A helical minibinder against the conjugal transfer protein TraR

The starting design is an 84-residue minibinder that lays its first two helices against a largely helical face of TraR, a conjugal transfer protein from Comamonadaceae. Every structure here is computed, and every effect on binding is a prediction, not a measurement.

Target sequence: MTLIAASNPLTRELAEKLRLRQAELRAMLQEAAGANIAGDNPPEVLDFKDVAAEETRAVVDEAAYAHATDELSRIVLALRRVEDGTYGLCEDCGEAIDERRLRALPATPFCTACQTIHERPGTPRR

Starting binder: SEDKKIERLYRLAMKLFNFIIRILKYYKDPKERRELLILIRRIVRRLRRRADKLESENKRLKEIAKRMLRDMERIIREELEEEQ

The two are predicted to dock like this:
């Protein structure tokens, strides 16, 4: 019955923060992926020192990919919730997520109590 | 070890696959969607080259990871061609 309008000032503000964060994470992925370097060209045969440096870079890049991918995935879902009018409601219990929590974690799908349950070992992640 | 490296690569591939699915299902701006898919394709190609170089005793996990990365690249290619 109640329409959650896009005119909600908090939702509008936090959606803009999410879009800015999305752009930041996209840029971080581009930098880690070497978008302007010959990333599609395999390196020539390397000596052992070059191989060790290549392995270190690969580990760092993969960690950056994983971090950015996880956060981008959460942002995509949060922005969908803005569009369908459910932003700010806990996905588990349906209660409004506290404003302080939303400001600190704009992409969170859970209130504090439900988040604690999801952080327990063996609980499936969403 | 090489076995731990292939495990990490497999977990990253799983994250990328889930992200691709979310982009295809929920991302509405065609230009930004295309840009994200192109970026992910680049990452997938790098991971495919990485997987090819890793010498893991867990050959089953290595082959699963390589197949997943190959499928992701195919899915992205098909989506980008449909948008053109």

The binder's first helix runs along the target's helical stretch from Glu62 to Arg80, touching it with Leu12, Lys15, Phe19, Arg22 and Tyr26. In the loop that follows, the binder's Tyr27 hydrogen-bonds to the target's Gln22. The second helix crosses the target's stretch from Arg26 to Ala32 and reaches back toward Asp61 and Glu62. Each variant is made from the best design so far, called the parent, and is compared with it.

The first variant combines R22H and R49E. The binder's Arg22 hydrogen-bonds to the backbone of the target's Ser73 and lies against Ser73 and Leu77, while its Arg49 rests on the target's Asp40. Together the mutations appear, in the model, to impair binding severely, and no reliable bound arrangement emerges. Histidine may be too short to replace the arginine, and glutamate may repel Asp40, but the two effects cannot be separated.

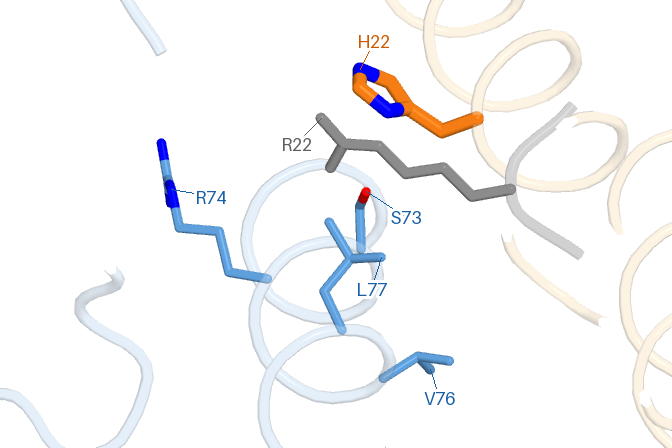
R22H beside the target's Ser73 and Leu77, with the old side chain gray, the new one orange and target residues blue. The close-ups each come from a single predicted structure, whose polar contacts are dashed; the description keeps to bonds found in a majority of the models.

K53E reverses the charge of a lysine in the binder's second helix that has no lasting contact with the target. Predicted binding drops sharply, and the binder's placement becomes uncertain. The contacts do not explain this, although a longer-range effect of charge is possible, since the target carries several acidic residues.

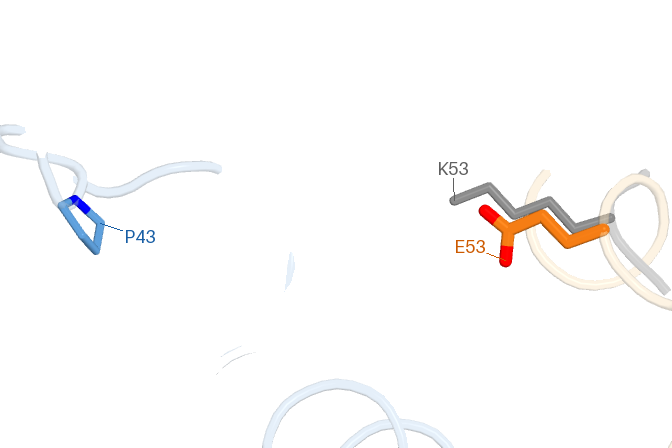
K53E with the target's Pro43.

Another change to the second helix is E35W, at a glutamate that only grazes the target's Arg26. The computed outcome is a steep decline, with no well-defined complex. Tryptophan may be too bulky here, or the negative charge near Arg26 may matter more than so light a contact suggests.

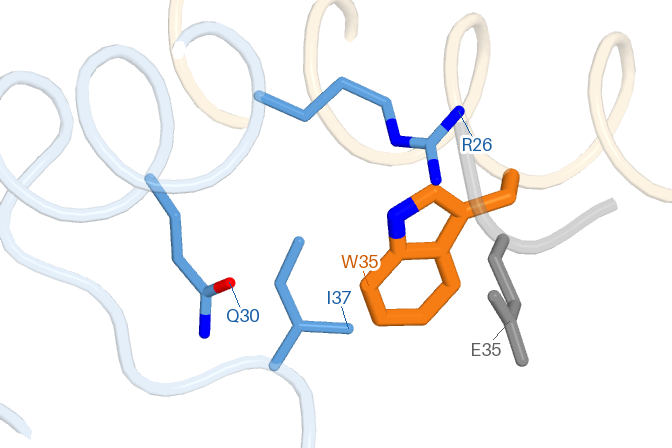
E35W near the target's Arg26, Gln30 and Ile37.

K15A trims a first-helix lysine that lies against the target's Ala66 and Asp70 and forms a salt bridge with the latter. The mutation is predicted to be beneficial, and this variant becomes the parent. Ala15 sits against the target's Ala66 and Thr69. Elsewhere, the binder's Arg42 meets the target's Ala33, its Ile43 leaves Tyr65, and its Arg46 gives up bonds to Asp61 and Tyr65. A small side chain probably lets the helices settle into a better fit, worth more than the lost salt bridge.

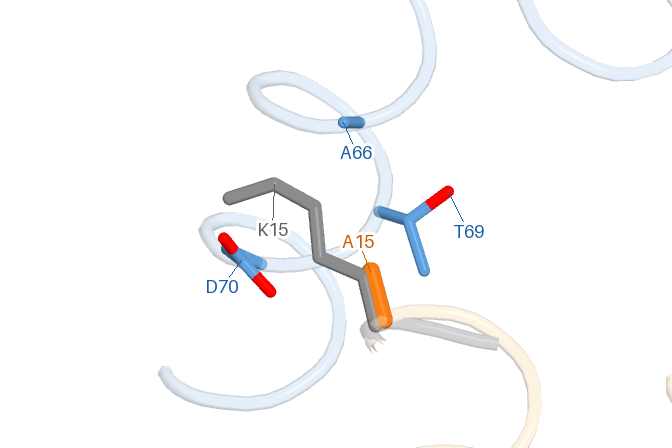
K15A with the target's Ala66, Thr69 and Asp70, the old binder laid onto the new pose.

R11K and F19E come together. The binder's Arg11 just brushes the target's Ala66, whereas its Phe19 nestles among Thr69, Leu72, Ser73 and Val76. Computed against the parent, the pair is strongly negative for binding, and the model cannot place the binder reliably. F19E is the likelier cause, because it puts a charge on a largely nonpolar patch, but neither mutation is tested alone.

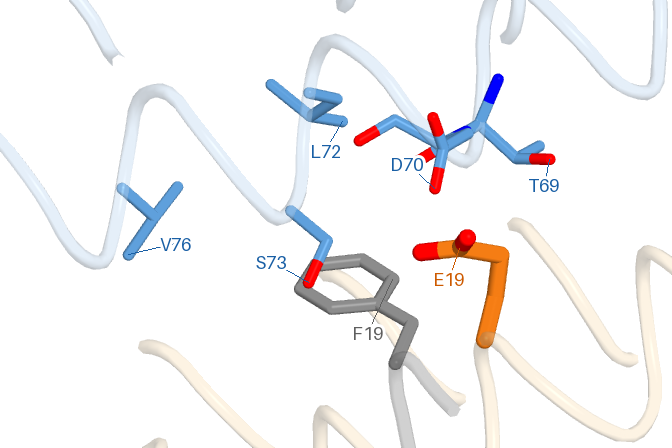
F19E among the target's Thr69, Leu72, Ser73 and Val76.

R46L replaces a second-helix arginine that, in this parent, leans on the target's Ala33. With leucine introduced, predicted affinity falls a long way. A complex is still modeled, but Leu46 keeps no consistent contact with the target. The position seems to need arginine's reach, and perhaps its charge.

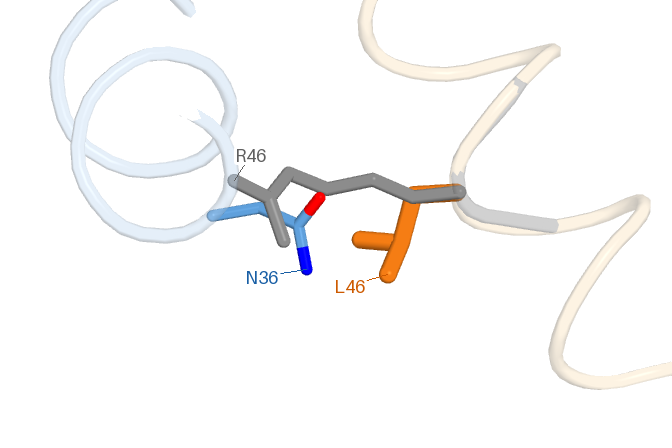
R46L with the target's Asn36, the old binder laid onto the new pose.

The next variant is L39Q, at a binder leucine that rests against the target's Leu29 and Gln30. The modeled mutation appears to weaken binding greatly, leaving no dependable pose. Glutamine is close to leucine in size but ends in a polar amide, which is probably a poor partner for the hydrocarbon side chain of Leu29.

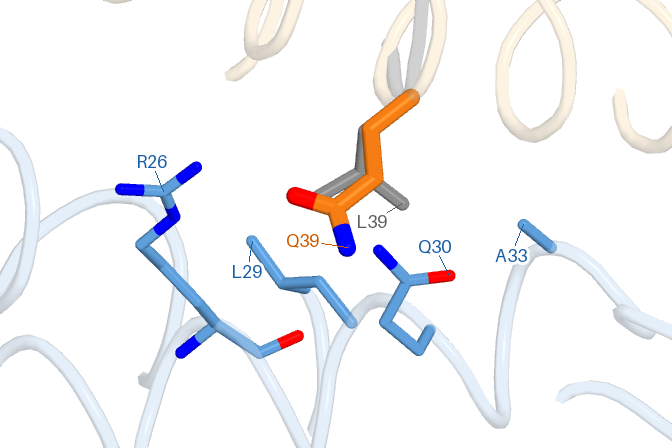
L39Q near the target's Leu29 and Gln30, the variant laid onto the earlier design's pose.

Y26D is tried at the end of the binder's first helix, where the tyrosine lies across the target's Leu77 and Arg80. Binding drops heavily, according to the model, and the binder finds no settled position. Aspartate could in principle pair with Arg80, but a short, charged side chain may be unwelcome beside the nonpolar Leu77.

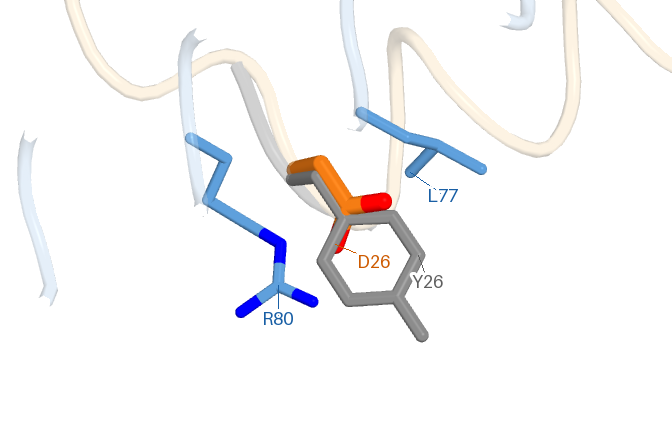
Y26D with the target's Leu77 and Arg80, the variant laid onto the earlier design's pose.

The change L12Q is made at a first-helix leucine that fits against the target's Glu62, Tyr65 and Ala66. The predicted result is a large decline, with no trustworthy complex. A tyrosine ring, an alanine methyl and the carbon stem of a glutamate offer a mostly nonpolar surface, where an amide would likely shed water without finding good hydrogen bonds in return.

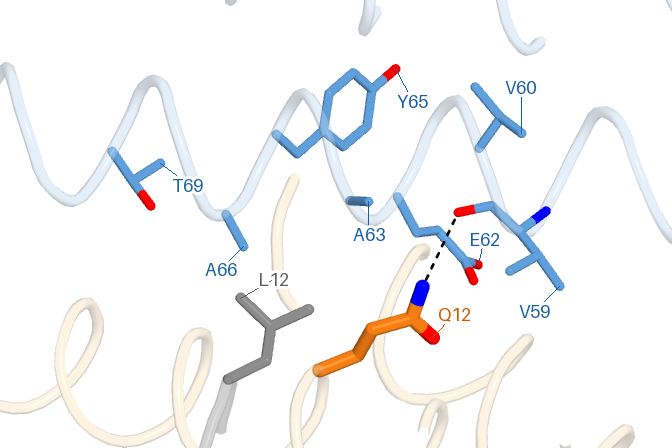
L12Q facing the target's Glu62, Tyr65 and Ala66.

L39D returns to the binder leucine that covers the target's Leu29 and Gln30. It is predicted to be highly detrimental, and the docking is again unresolved. Aspartate is short and charged, and it favors helices less than leucine does. Taken with L39Q, this suggests that position 39 needs nonpolar packing.

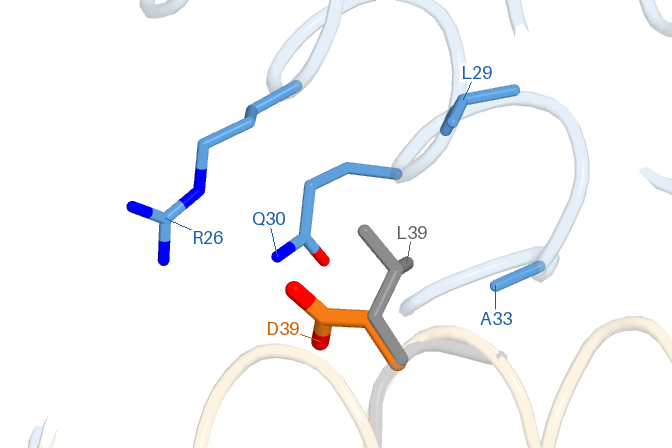
L39D near the target's Leu29 and Gln30, the variant laid onto the earlier design's pose.

L12V puts a smaller hydrophobic residue in place of the binder leucine touching the target's Glu62, Tyr65 and Ala66. The computed comparison with the parent is strongly negative, and no clear binding mode remains. Being nonpolar is apparently not enough. Valine is shorter and branches next to the backbone, so it may fail to reach the surface that leucine covers.

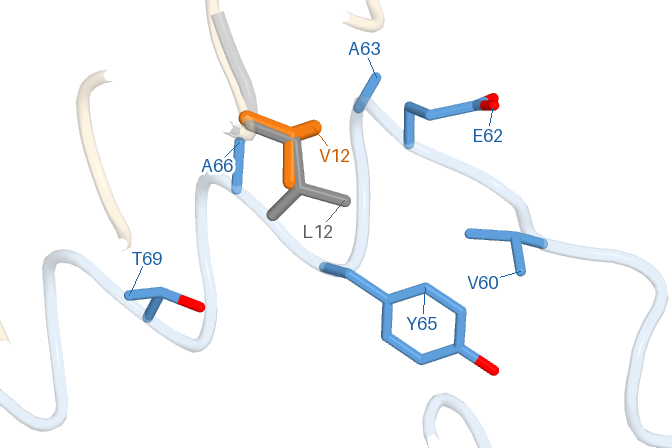
L12V with the target's Glu62, Tyr65 and Ala66, the variant laid onto the earlier design's pose.

E32T removes a glutamate, early in the binder's second helix, that forms a salt bridge with the target's Arg26. With threonine there, expected affinity falls steeply and the pose is in doubt. Threonine has neither the charge nor the length to make that bridge. Like E35W, this points to a benefit from acidic side chains near Arg26.

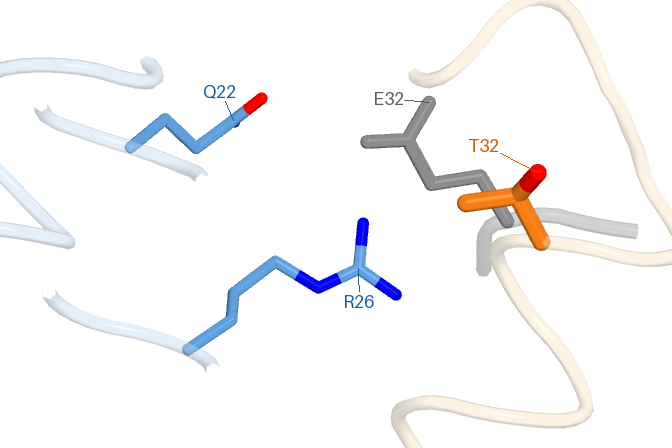
E32T with the target's Gln22 and Arg26, the variant laid onto the earlier design's pose.

R8E and L16M alter two first-helix residues that make only glancing contact, Arg8 with the target's Glu62 and Ala63, and Leu16 with Thr69. As modeled, the pair seems to damage binding badly and yields no convincing complex. The new glutamate may repel Glu62, though methionine could also disturb the binder's own packing, and this variant cannot distinguish the two.

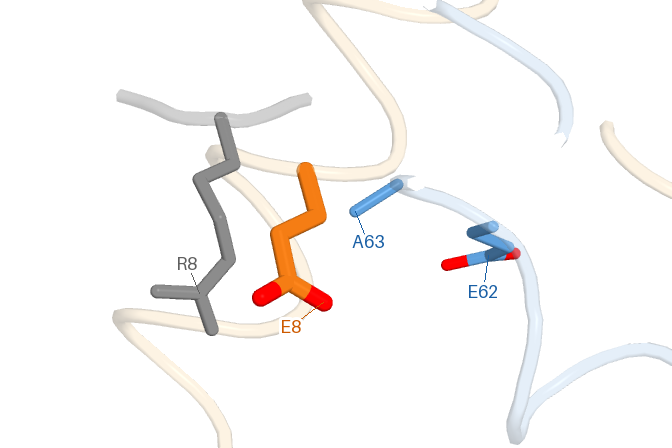
R8E next to the target's Glu62 and Ala63.

L12F is tried next, placing an aromatic ring where the binder's leucine meets the target's Glu62, Tyr65 and Ala66. Predicted binding rises, and the mutation is carried forward alongside K15A. Phe12 touches the same target residues, so the gain probably comes from covering them more fully. That reading also fits the losses with polar glutamine and smaller valine.

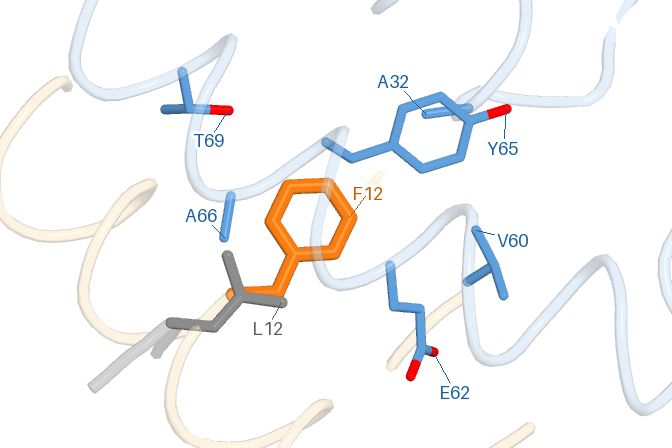
L12F against the target's Glu62, Tyr65 and Ala66.

A15V enlarges the binder alanine that sits against the target's Ala66 and Thr69. The computed outcome is a decline, and the parent stays. Val15 keeps Thr69 and picks up Asp70 but loses Ala66. Since alanine is favored over both lysine and valine, the likely explanation is that the helices have little room between them here.

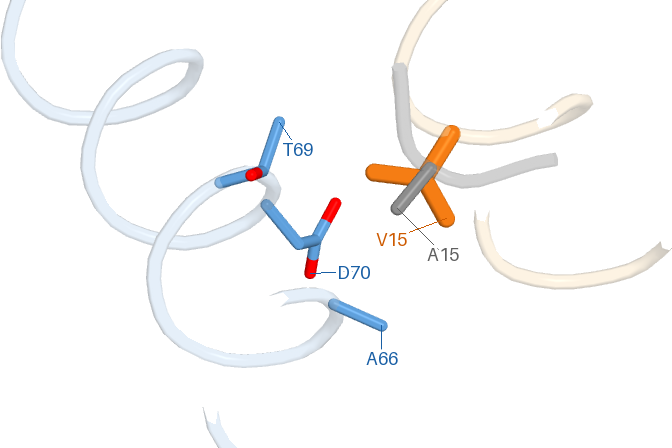
A15V with the target's Ala66, Thr69 and Asp70.

F12N is paired with E35W. The binder's Phe12 covers the target's Glu62, Tyr65 and Ala66, and in this parent its Glu35 forms a salt bridge with Arg26. The combination is predicted to be very harmful, and the binder has no reliable placement. Small, polar asparagine probably suits position 12 poorly, but E35W is already damaging alone in the starting design, so the blame cannot be assigned.

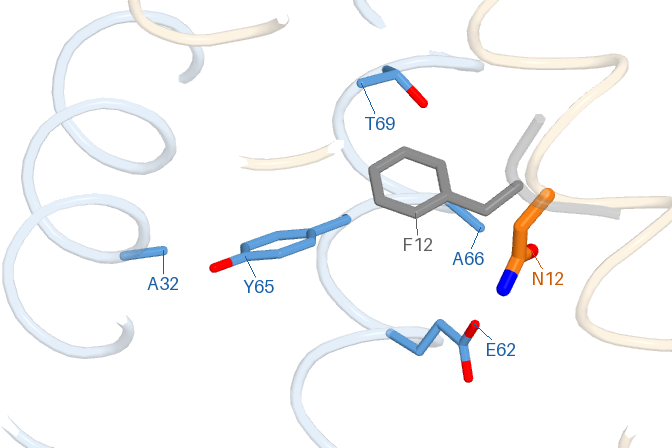
F12N with the target's Glu62, Tyr65 and Ala66.

F12W and R46L make up the next variant. The binder's Phe12 lies on the target's Glu62, Tyr65 and Ala66, while its Arg46 now hydrogen-bonds to the backbone of Ala32. Relative to the parent, the computed effect is strongly negative. Trp12 keeps the phenylalanine's partners and adds a hydrogen bond to the target's Thr69, but Leu46 only skims Ala32 and Ala33. The binder's Arg42 also parts from Ala33, and its Ile43 from Ala32. R46L, harmful alone in an earlier parent, could account for the loss, which leaves the merit of tryptophan open.

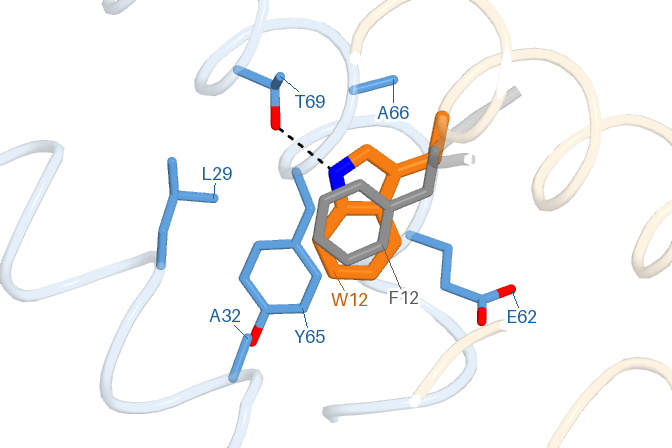
F12W among the target's Glu62, Tyr65, Ala66 and Thr69.

L36M and I43V both lie in the binder's second helix, where Leu36 rests on the target's Arg26 and Ile43 on Leu29, Ala32 and Ala33. With both introduced, predicted affinity rises, and this variant becomes the parent. Met36 stays on Arg26, while Val43 keeps the two alanines and releases Leu29. The binder's Phe19 now reaches Leu29, and its Arg22 lies against the target's Ser73, hydrogen-bonding to the backbone instead of the side chain. The smaller valine may allow closer packing, or flexible methionine may fit Arg26 better, but the credit belongs to the pair.

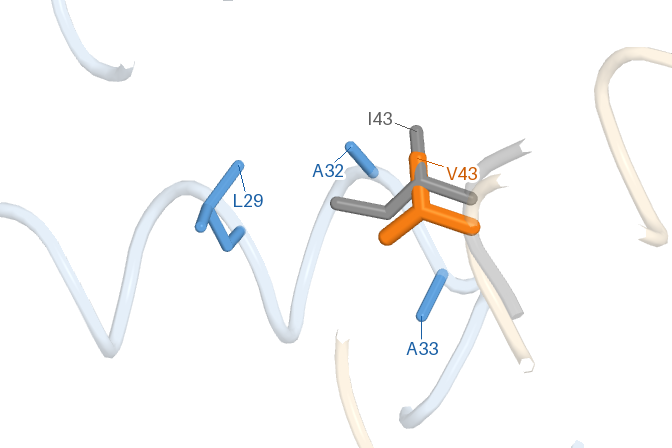
I43V with the target's Leu29, Ala32 and Ala33.

Y26P replaces the binder tyrosine that spans the target's Leu77 and Arg80. In the model it appears to leave binding about the same, and the parent is retained. Pro26 has no lasting target contact. The binder's Ile23 moves onto the target's Ser73, Val76 and Leu77, while its Phe19 loses Leu29 and its Arg22 loses Ser73. The new packing may offset those losses, and proline is often tolerated better at a helix's end than in its middle. The ring thus seems dispensable in this parent, suggesting that the trouble with Y26D lies in what aspartate brings.

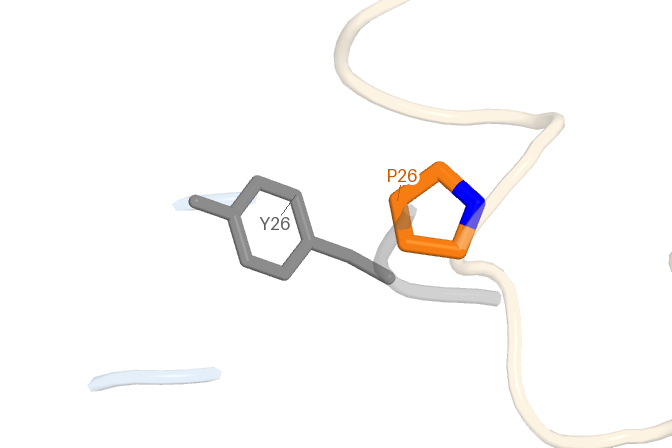
Y26P, the old binder laid onto the new pose, with no target residue close enough to be drawn.

The best design overall carries L12F, K15A, L36M and I43V. It is predicted to bind far better than the starting design, and its interface is modeled with confidence.

Final binder: SEDKKIERLYRFAMALFNFIIRILKYYKDPKERREMLILIRRVVRRLRRRADKLESENKRLKEIAKRMLRDMERIIREELEEEQ

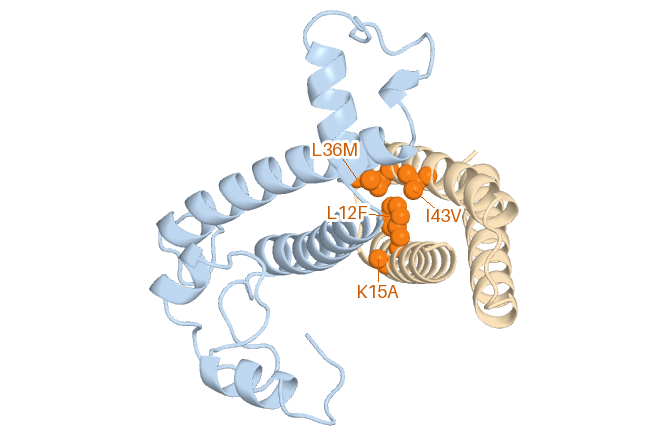
The whole final complex, with the target pale blue, the binder pale orange and the side chains that differ from the start as orange spheres.

Against this target, the predictions favor a nonpolar center with side chains matched to the available space. Binder position 12 does best with phenylalanine, which in the final design touches the target's Leu29, Glu62, Tyr65 and Ala66. Position 15 prefers a small alanine against Ala66 and Thr69. The binder's Phe19 lies among the target's Leu29, Thr69, Leu72 and Ser73, and its Leu39 covers Leu29 and Gln30. Methionine at 36 and valine at 43 are favored as a pair.

Around that center, the predictions favor keeping the binder's Arg46 for the backbone of the target's Ala32, and its acidic residues at 32 and 35 near Arg26, although only Glu35 makes that salt bridge in the final model. The binder's Arg22 and Tyr27 hydrogen-bond to the target's Ser73 and Gln22, and its Lys28 and Arg50 pair with Glu83 and Glu62, but none of these is tested alone. The models argue against polar side chains at 12 and 39, valine at 12, bulk at 15, aspartate at 26 and leucine at 46. They also counsel against turning the binder's basic residues into glutamates, which is costly at position 53 even without a steady contact.